# A helical minibinder against a bacterial mRNA interferase

The starting design was a 90-residue helical minibinder that rested its first two helices against a bacterial mRNA interferase.

Target sequence: MRGSLVTIAMQGDFGKPRPALIIQANQFSEHTSVTVLPITSTLVPAPLLRITLQPDSKNGLQKTSQVMIDKIMTVRCEKVSTAFGSIHADKMVEIERCLAVFLGIVK

Starting design: HFTSEDLIDLLFAMQRLYERFHDNPRLGEMIERIKDRSLDVLFAGPNASPEAERALRAEIEAFIREFEARGLESPETAEDRAFLRRIRGQ

This is the structural model for those sequences.
């Protein structure tokens, strides 16, 4: 579950699905909501806030995309698809480190 | 020896410089390497090797030299440039 790439339904929008990365710890898998980082294909040159993923067979992305470190969100589980891919471990480490810097929890 | 505060400040300086210079492939590549090395040293904490710290200093020095050789100094980069010069000697 953590490290899975999923599609989420956005509230208050025209319902266009968005790819997202699950960052919630697996120990919370029975929680009624899931915490994710959204993924965009609108590329921005901000290497601490936008982590670039190249498409490959493991992640299942169709084009160059970015994980949005600064847009953490929680959605209800019923708004989340089955996983279409998973992130490589080295990219997950990079995302986790940038997220920790963003949240101000690095000591 | 780098403090956590210096490494975090370095990461933000690299982000600001990347925003301005990502269209230059060489500068963009150097900034990405400094980001990667900075994260490695930061998250190694007290276990950071002297080799890792020397490699980071070498990349910072190389970036400063490349930046100066290209004549890219401007008021908008002055604070970040002063910061980079200060921390390379640590």
């Amino acid at each position: 579950m953590r490290g899975s790439l999923v599609t989420i339904a956005m509230q208050g929008d025209f319902g266009k699905p968005r790819p997202a990365l699950i960052i919630q710890a697996n120990q919370f898998s029975e929680h009624t909501s899931v915490t994710v980082l959204p993924i965009t294909s609108t590329l921005v040159p901000a290497p601490l806030l936008r982590i670039t993923l190249q498409p490959d067979s493991k992640n299942g992305l169709q084009k160059t995309s970015q994980v949005m470190i600064d847009k953490i969100m929680t959605v209800r589980c019923e708004k989340v698809s089955t996983a279409f891919g998973s992130i490589h471990a080295d990219k997950m480490v990079e995302i986790e480190r940038c997220l920790a810097v963003f949240l101000g929890i690095v000591k | 020896h780098f403090t956590s505060e210096d490494l975090i400040d370095l990461l933000f300086a690299m982000q600001r410089l990347y925003e301005r210079f990502h269209d230059n492939p060489r500068l963009g590549e150097m900034i990405e390497r400094i980001k990667d090395r900075s994260l490695d040293v930061l998250f190694a904490g007290p276990n950071a090797s002297p080799e890792a710290e020397r490699a980071l200093r070498a990349e910072i020095e190389a970036f400063i030299r490349e930046f100066e050789a290209r004549g890219l100094e401007s008021p908008e980069t002055a604070e970040d440039r002063a910061f980079l010069r200060r921390i390379r000697g640590q």

All structures and binding outcomes described here were computed, and none was measured.

Binder helix 1 ran along the target loop spanning P45 to L49. Its L11 and F12 lay against target L48, Q15 hydrogen-bonded to the backbone of that leucine, and Y18 covered target P45 and P47. Just past the helix, binder H22 also touched P45, while at the other end S4 hydrogen-bonded to the backbone of target K107.

Binder helix 2 faced the target helix carrying R97. Binder L39, D40 and F43 gathered around that arginine, L42 and F43 met target V106, and binder K35 and D36 sat near target E94. Every change below was made in the binder, and each mutant was compared with the working design, the best one up to that point.

## Helix 2 at target R97, and helix 1 at the prolines

The first mutant, D40->T, replaced the helix 2 aspartate that formed a salt bridge with target R97. Predicted affinity decreased, and the starting design was retained. The mutant could not be placed reliably on the target. Threonine is neutral and a poor helix former, so the lost charge pair or a less stable helix may have been responsible.

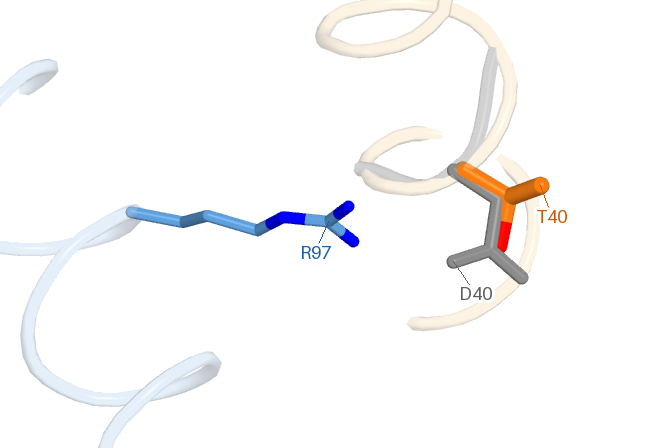
D40->T overlaid on the earlier design's pose beside target R97, with the old side chain in gray, the new one in orange and the target in blue. Each close-up shows one of several predicted models, with close polar atoms joined by dashes; a bond that most other predictions lack is treated as absent in the text.

E19->Q/L39->M altered both helices. Binder E19 had only grazed target P45 and A46, while L39 had leaned on target R97. The pair was predicted to strengthen binding and entered the working design. Q19 remained peripheral, but M39 reached beyond R97 to target C98 and V101, and binder K35 lost a hydrogen bond to the backbone of target P47. The longer, flexible methionine plausibly fitted the target helix better, although neither change was tested alone.

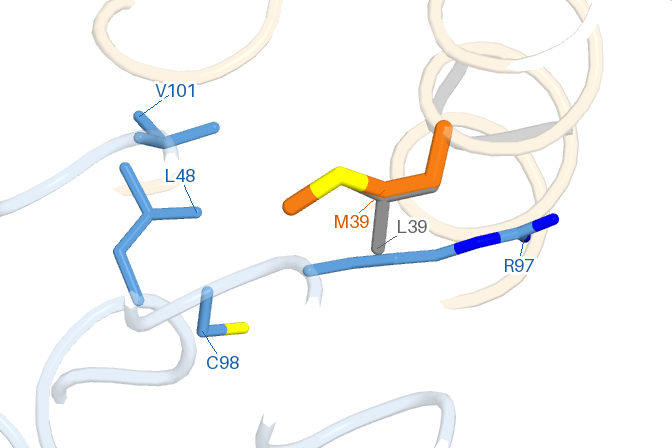
L39->M with target L48, R97, C98 and V101.

In Y18->W/D40->N, the tyrosine lying on target P45 and P47 became a larger aromatic, and the acid paired with target R97 became an amide. Predicted affinity decreased sharply, and the mutant was set aside. No dependable bound arrangement emerged. Asparagine cannot supply the negative charge, as with the earlier threonine, but a poor fit of tryptophan over the prolines could also have contributed.

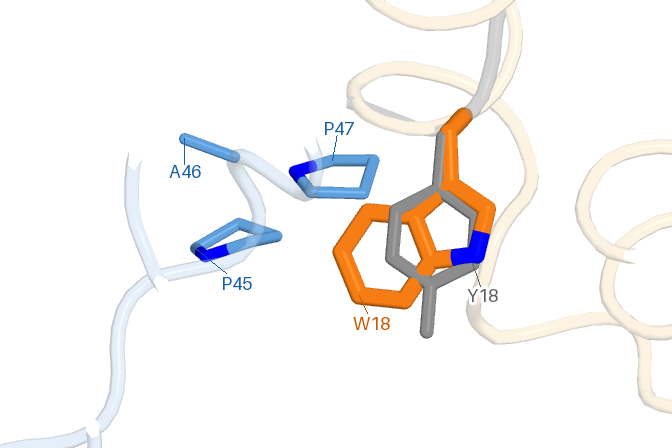
Y18->W with target P45, A46 and P47.

## The nonpolar surface around target L48 and V101

L11->R/F12->Y changed the neighboring helix 1 residues that rested on target L48. This was predicted to weaken binding greatly, so both original residues stayed. The mutant's position on the target was uncertain. A charge and a hydroxyl group are both costly to bury against a leucine, which may explain the loss, though their effects could not be separated.

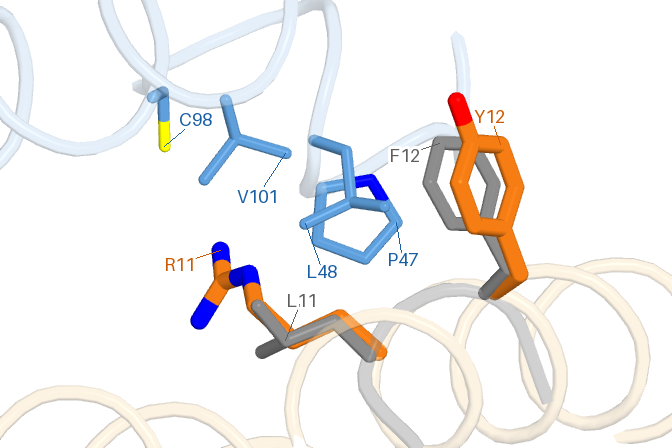
L11->R/F12->Y superimposed on the earlier design's pose, with target P47, L48, C98 and V101.

F43->Q removed a helix 2 ring that, in the working design, touched target R97, A100, V101 and V106. A large decrease in predicted affinity followed, and F43 was kept. The modelled complex was too uncertain to show new contacts. A polar amide was probably a poor substitute for a broad hydrophobic face over alanine and valines.

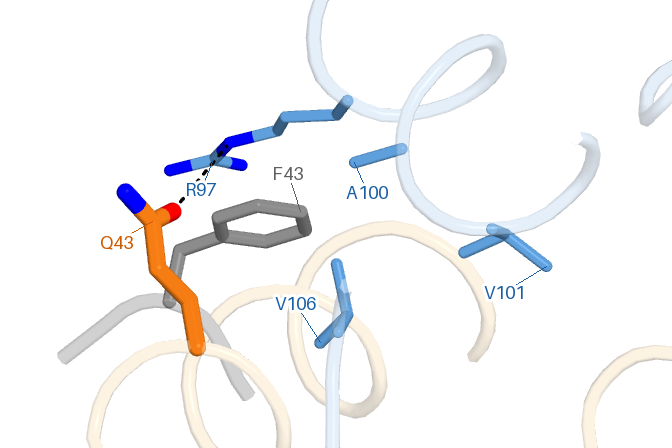
F43->Q with target R97, A100, V101 and V106.

S4->N/L11->F replaced the serine bonded to the backbone of target K107 and the leucine beside target L48. Predicted affinity decreased steeply, and neither change was carried forward. There was no trustworthy placement to inspect. Phenylalanine may have been too bulky for position 11, or asparagine may have failed to reproduce the serine's hydrogen bond.

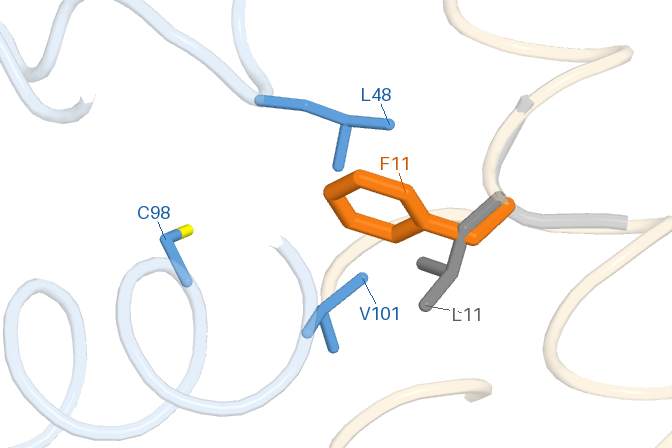
L11->F laid over the earlier design's pose, with target L48, C98 and V101.

## The target loop from P45 to L49

Q15->H exchanged the helix 1 glutamine that lay across target A46, P47 and L48 and hydrogen-bonded to the L48 backbone. Predicted affinity increased, and H15 joined the working design. Histidine preserved all those interactions and also touched target L49. Its compact ring seemed to suit this loop by offering a flat packing surface along with a nitrogen able to bond to the backbone.

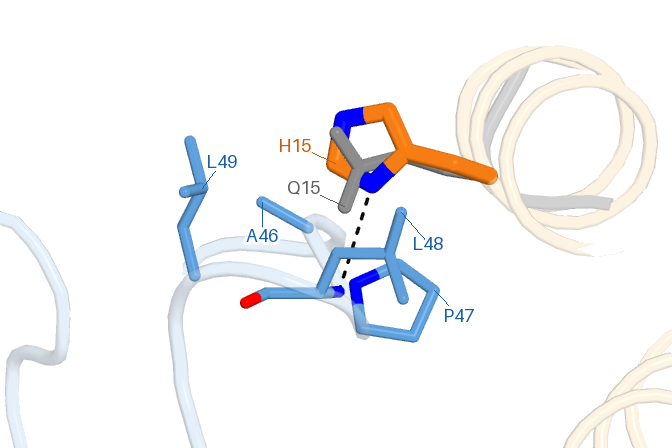
Q15->H with target A46, P47, L48 and L49.

H15->F/Y18->M then replaced that histidine on the loop, together with the tyrosine over target P45 and P47. The combination was predicted to weaken binding and was dropped. Both new side chains touched the same target residues as their predecessors, but the hydrogen bond to L48 was gone. Phenylalanine has no polar side-chain atom, which offered a likely explanation without excluding an effect of methionine.

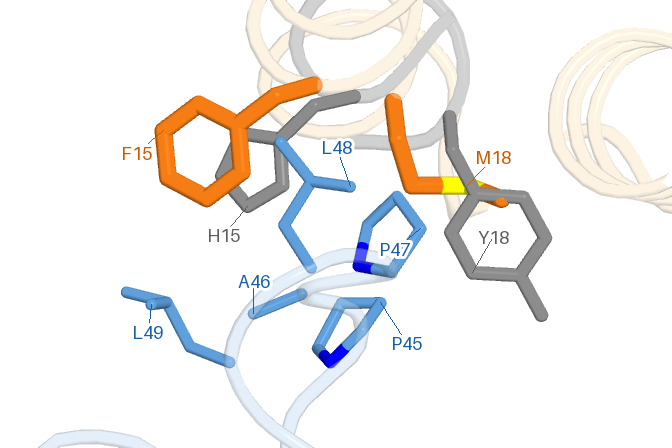
H15->F/Y18->M along the target loop from P45 to L49.

## The target's C-terminal tail and the edge near E94

I8->K put a lysine at a helix 1 position where isoleucine had made no lasting contact with the target. The change increased predicted affinity and was adopted. K8 formed a hydrogen bond to the backbone of target V106. Its long side chain apparently carried an amine to a part of the tail that the short, nonpolar isoleucine could not engage.

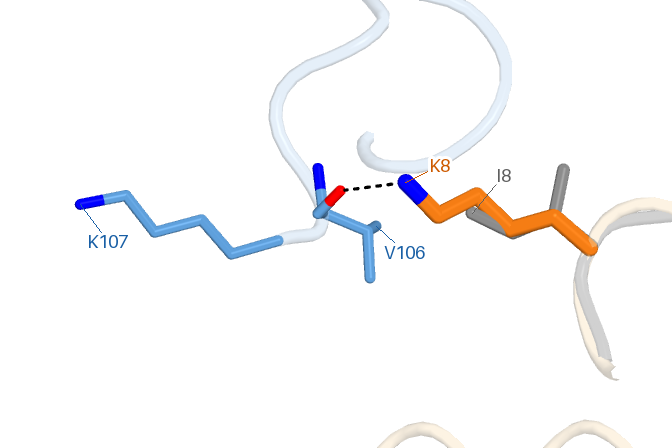
I8->K with target V106 and K107.

K35->L/D36->K rearranged the charges on helix 2. Binder K35 had touched target P47 and formed a salt bridge with target E94, while D36 had sat close to that same acid. Binding was predicted to strengthen, and both changes went into the working design. L35 still met P47 but gave up the salt bridge, K36 found no steady partner, and binder L11 gained contact with target V101. Relief of the repulsion between acids, or a more hydrophobic neighbor for the proline, may have outweighed the lost bridge.

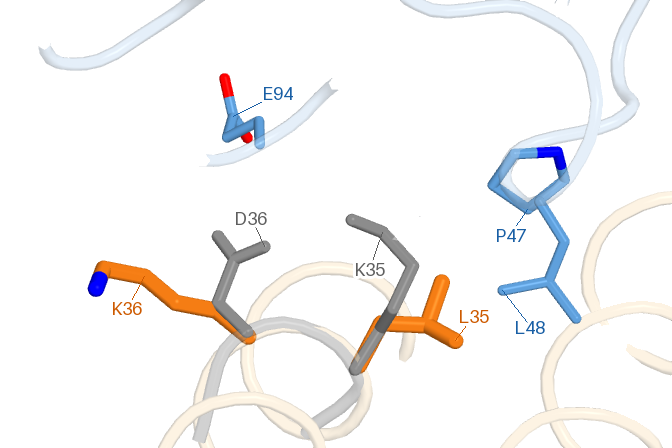
K35->L/D36->K with target P47, L48 and E94.

## Polar side chains along helices 1 and 2

H15->F, this time alone, replaced the histidine that spanned target A46 to L49 and bonded to the L48 backbone. Predicted affinity decreased greatly, so H15 remained. Phenylalanine covered the same residues without the hydrogen bond, suggesting that ring packing alone was insufficient. The penalty exceeded that of H15->F/Y18->M, but the working design had changed in between, so the difference could not be assigned to M18.

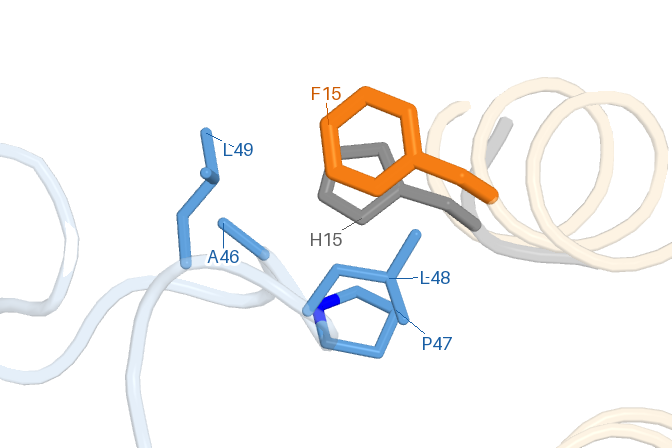
H15->F with target A46, P47, L48 and L49.

K8->T/D40->E shortened the lysine, which by now both touched target V106 and bonded to its backbone, and lengthened the acid paired with target R97. The result was a decrease in predicted affinity, and the working design stood. T8 made no persistent contact, and E40 only brushed R97. Threonine was probably too short to reach the tail, while glutamate's extra carbon may have put its charge out of position. Either loss could have mattered.

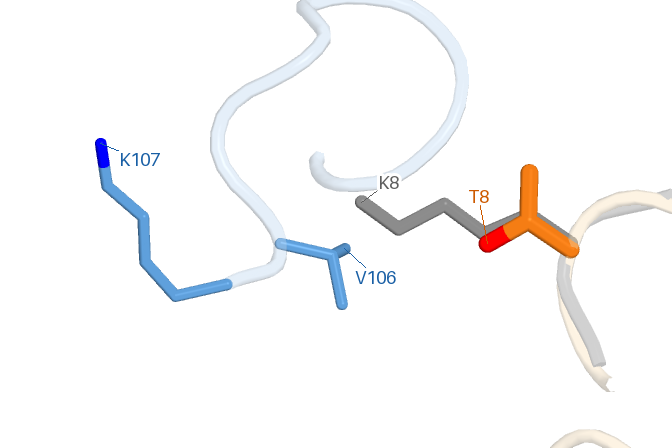
K8->T with target V106 and K107.

D9->E lengthened a helix 1 acid that had no regular contact with the target. Predicted affinity was essentially unchanged, and D9 was retained. Glutamate likewise found no partner, as would be expected for a conservative change outside the interface.

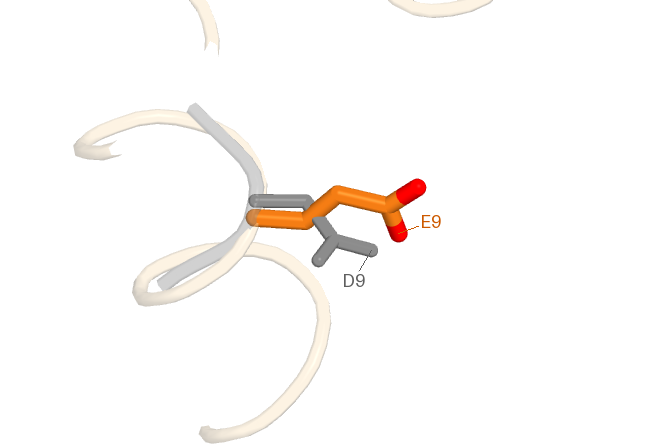
D9->E, with no target residue near enough to be drawn.

## The patch around target R97 and the binder's periphery

D40->Q/F43->S replaced both the acid bridging to target R97 and the ring covering target R97, A100, V101 and V106. It was predicted to weaken binding severely and was discarded. Q40 scarcely reached R97. S43 touched and hydrogen-bonded to the arginine but left the nonpolar residues behind, and binder H15 lost contact with target L49. The new hydrogen bond apparently could not repay the combined loss of the salt bridge and hydrophobic cover.

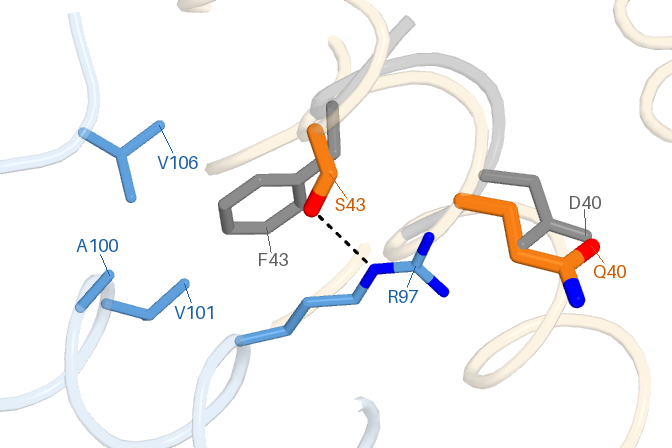
D40->Q/F43->S with target R97, A100, V101 and V106.

Near the start of helix 1, D6->E changed an aspartate with no stable target partner. Predicted binding stayed about the same, and the change was not taken up. E6 did not engage the target either, so keeping the charge while adding length presumably altered little.

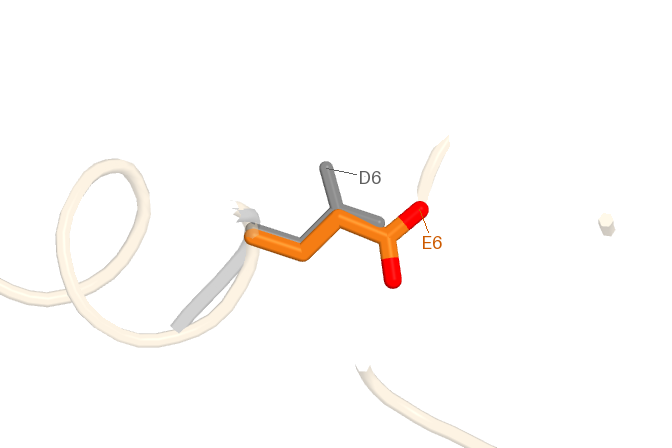
D6->E, with no target residue within drawing distance.

F43->I swapped the ring over target R97, A100, V101 and V106 for a smaller, branched hydrophobic side chain. Predicted affinity decreased by a wide margin, leaving F43 in place. Isoleucine held on to R97 and V106 but missed A100 and V101. On helix 1, H15 also lost its hydrogen bond to target L48 and its contact with L49. This suggested that the phenylalanine both filled its own patch and helped seat the binder against the loop.

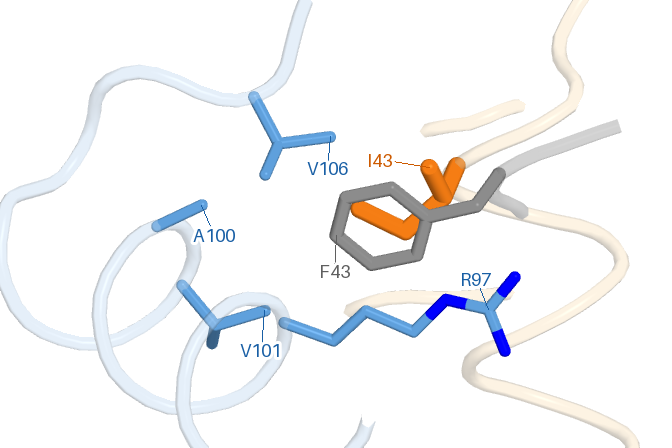
F43->I with target R97, A100, V101 and V106.

I87->L changed a helix 4 residue that had made no sustained contact with the target. There was no appreciable shift in predicted affinity, and I87 stayed. Leucine also remained clear of the target, and its similar size and chemistry probably left the binding face undisturbed.

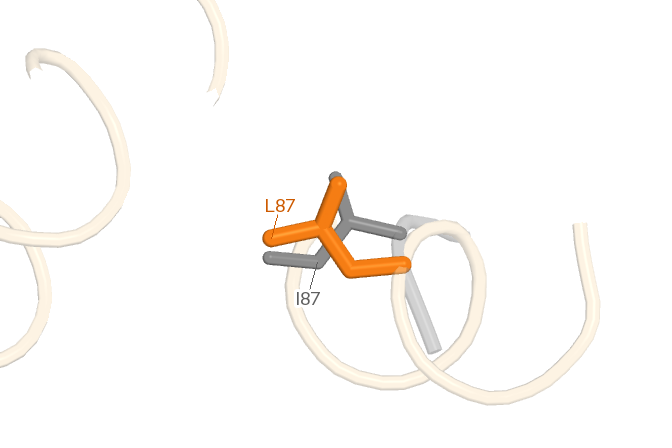
I87->L, with no target residue close enough to show.

## Helix 1 against target L48

H15->Y placed a larger, hydroxyl-bearing ring where histidine lay along target A46 to L49 and bonded to the L48 backbone. The mutant was predicted to weaken binding and was not kept. Like phenylalanine, tyrosine retained the packing but lacked the hydrogen bond. Its hydroxyl probably sat too far out to stand in for the histidine nitrogen.

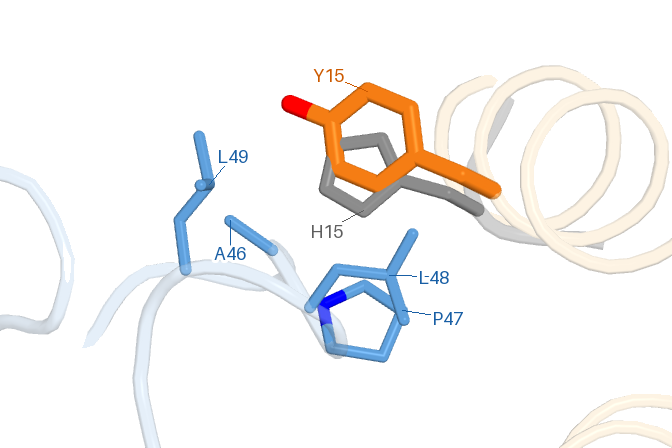
H15->Y with target A46, P47, L48 and L49.

L11->H/D40->E changed the leucine touching target L48 and V101 along with the aspartate paired with target R97. Predicted affinity decreased strongly, and both changes were rejected. H11 kept L48 but lost V101, and E40 again made only glancing contact with R97. A polar ring was probably ill suited to this hydrophobic spot, although the missing salt bridge may have shared the blame.

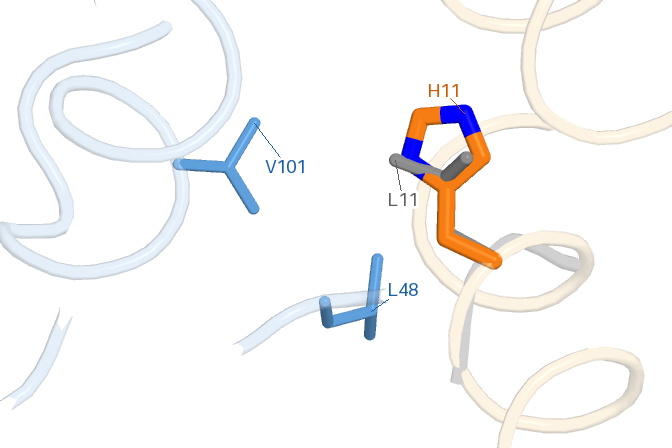
L11->H with target L48 and V101.

## The whole interface

The best design carried I8->K/Q15->H/E19->Q/K35->L/D36->K/L39->M. Its predicted affinity was far higher than that of the starting design, and its interface was modelled with confidence.

Final design: HFTSEDLKDLLFAMHRLYQRFHDNPRLGEMIERILKRSMDVLFAGPNASPEAERALRAEIEAFIREFEARGLESPETAEDRAFLRRIRGQ

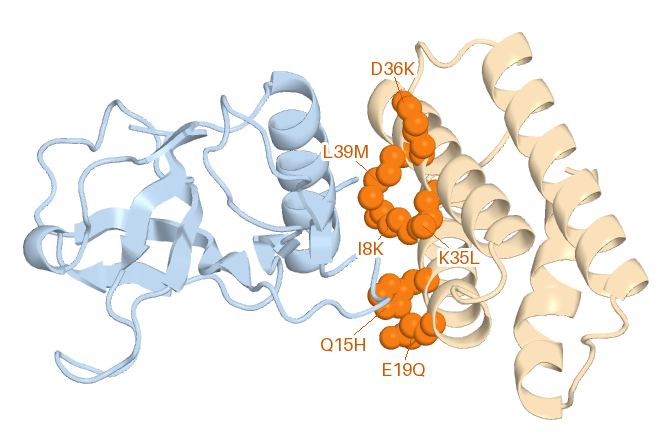
The final complex, with the target in pale blue, the binder in pale orange and the side chains that differ from the start as orange spheres.

The predictions favored a closely fitted hydrophobic center. Binder position 43 needed a broad ring over target R97, A100, V101 and V106, and even isoleucine fell well short of phenylalanine. Leucine suited position 11, between target L48 and V101, and methionine suited position 39, although the evidence for both came from paired changes. Binder F12, Y18, H22 and L35 completed the cover of the target loop, and L42 met target V106, but their individual contributions were not isolated.

Around that center, the predictions favored polar groups with the appropriate reach. Histidine at binder position 15 combined packing with a hydrogen bond to the target L48 backbone, and lysine at position 8 joined S4 in bonding to the backbone of the target's tail. Aspartate at position 40 paired with target R97, and every mutant that replaced it fared worse, including those with glutamate. Near target E94, the binder pair L35 and K36 was preferred to one containing an acid.

Conservative changes away from the interface offered no predicted gain. The choices to avoid, on these predictions, were smaller or polar residues at position 43, rings unable to make the backbone hydrogen bond at 15, loss of the short acid at 40 and, more tentatively, charged, polar or bulky residues at 11.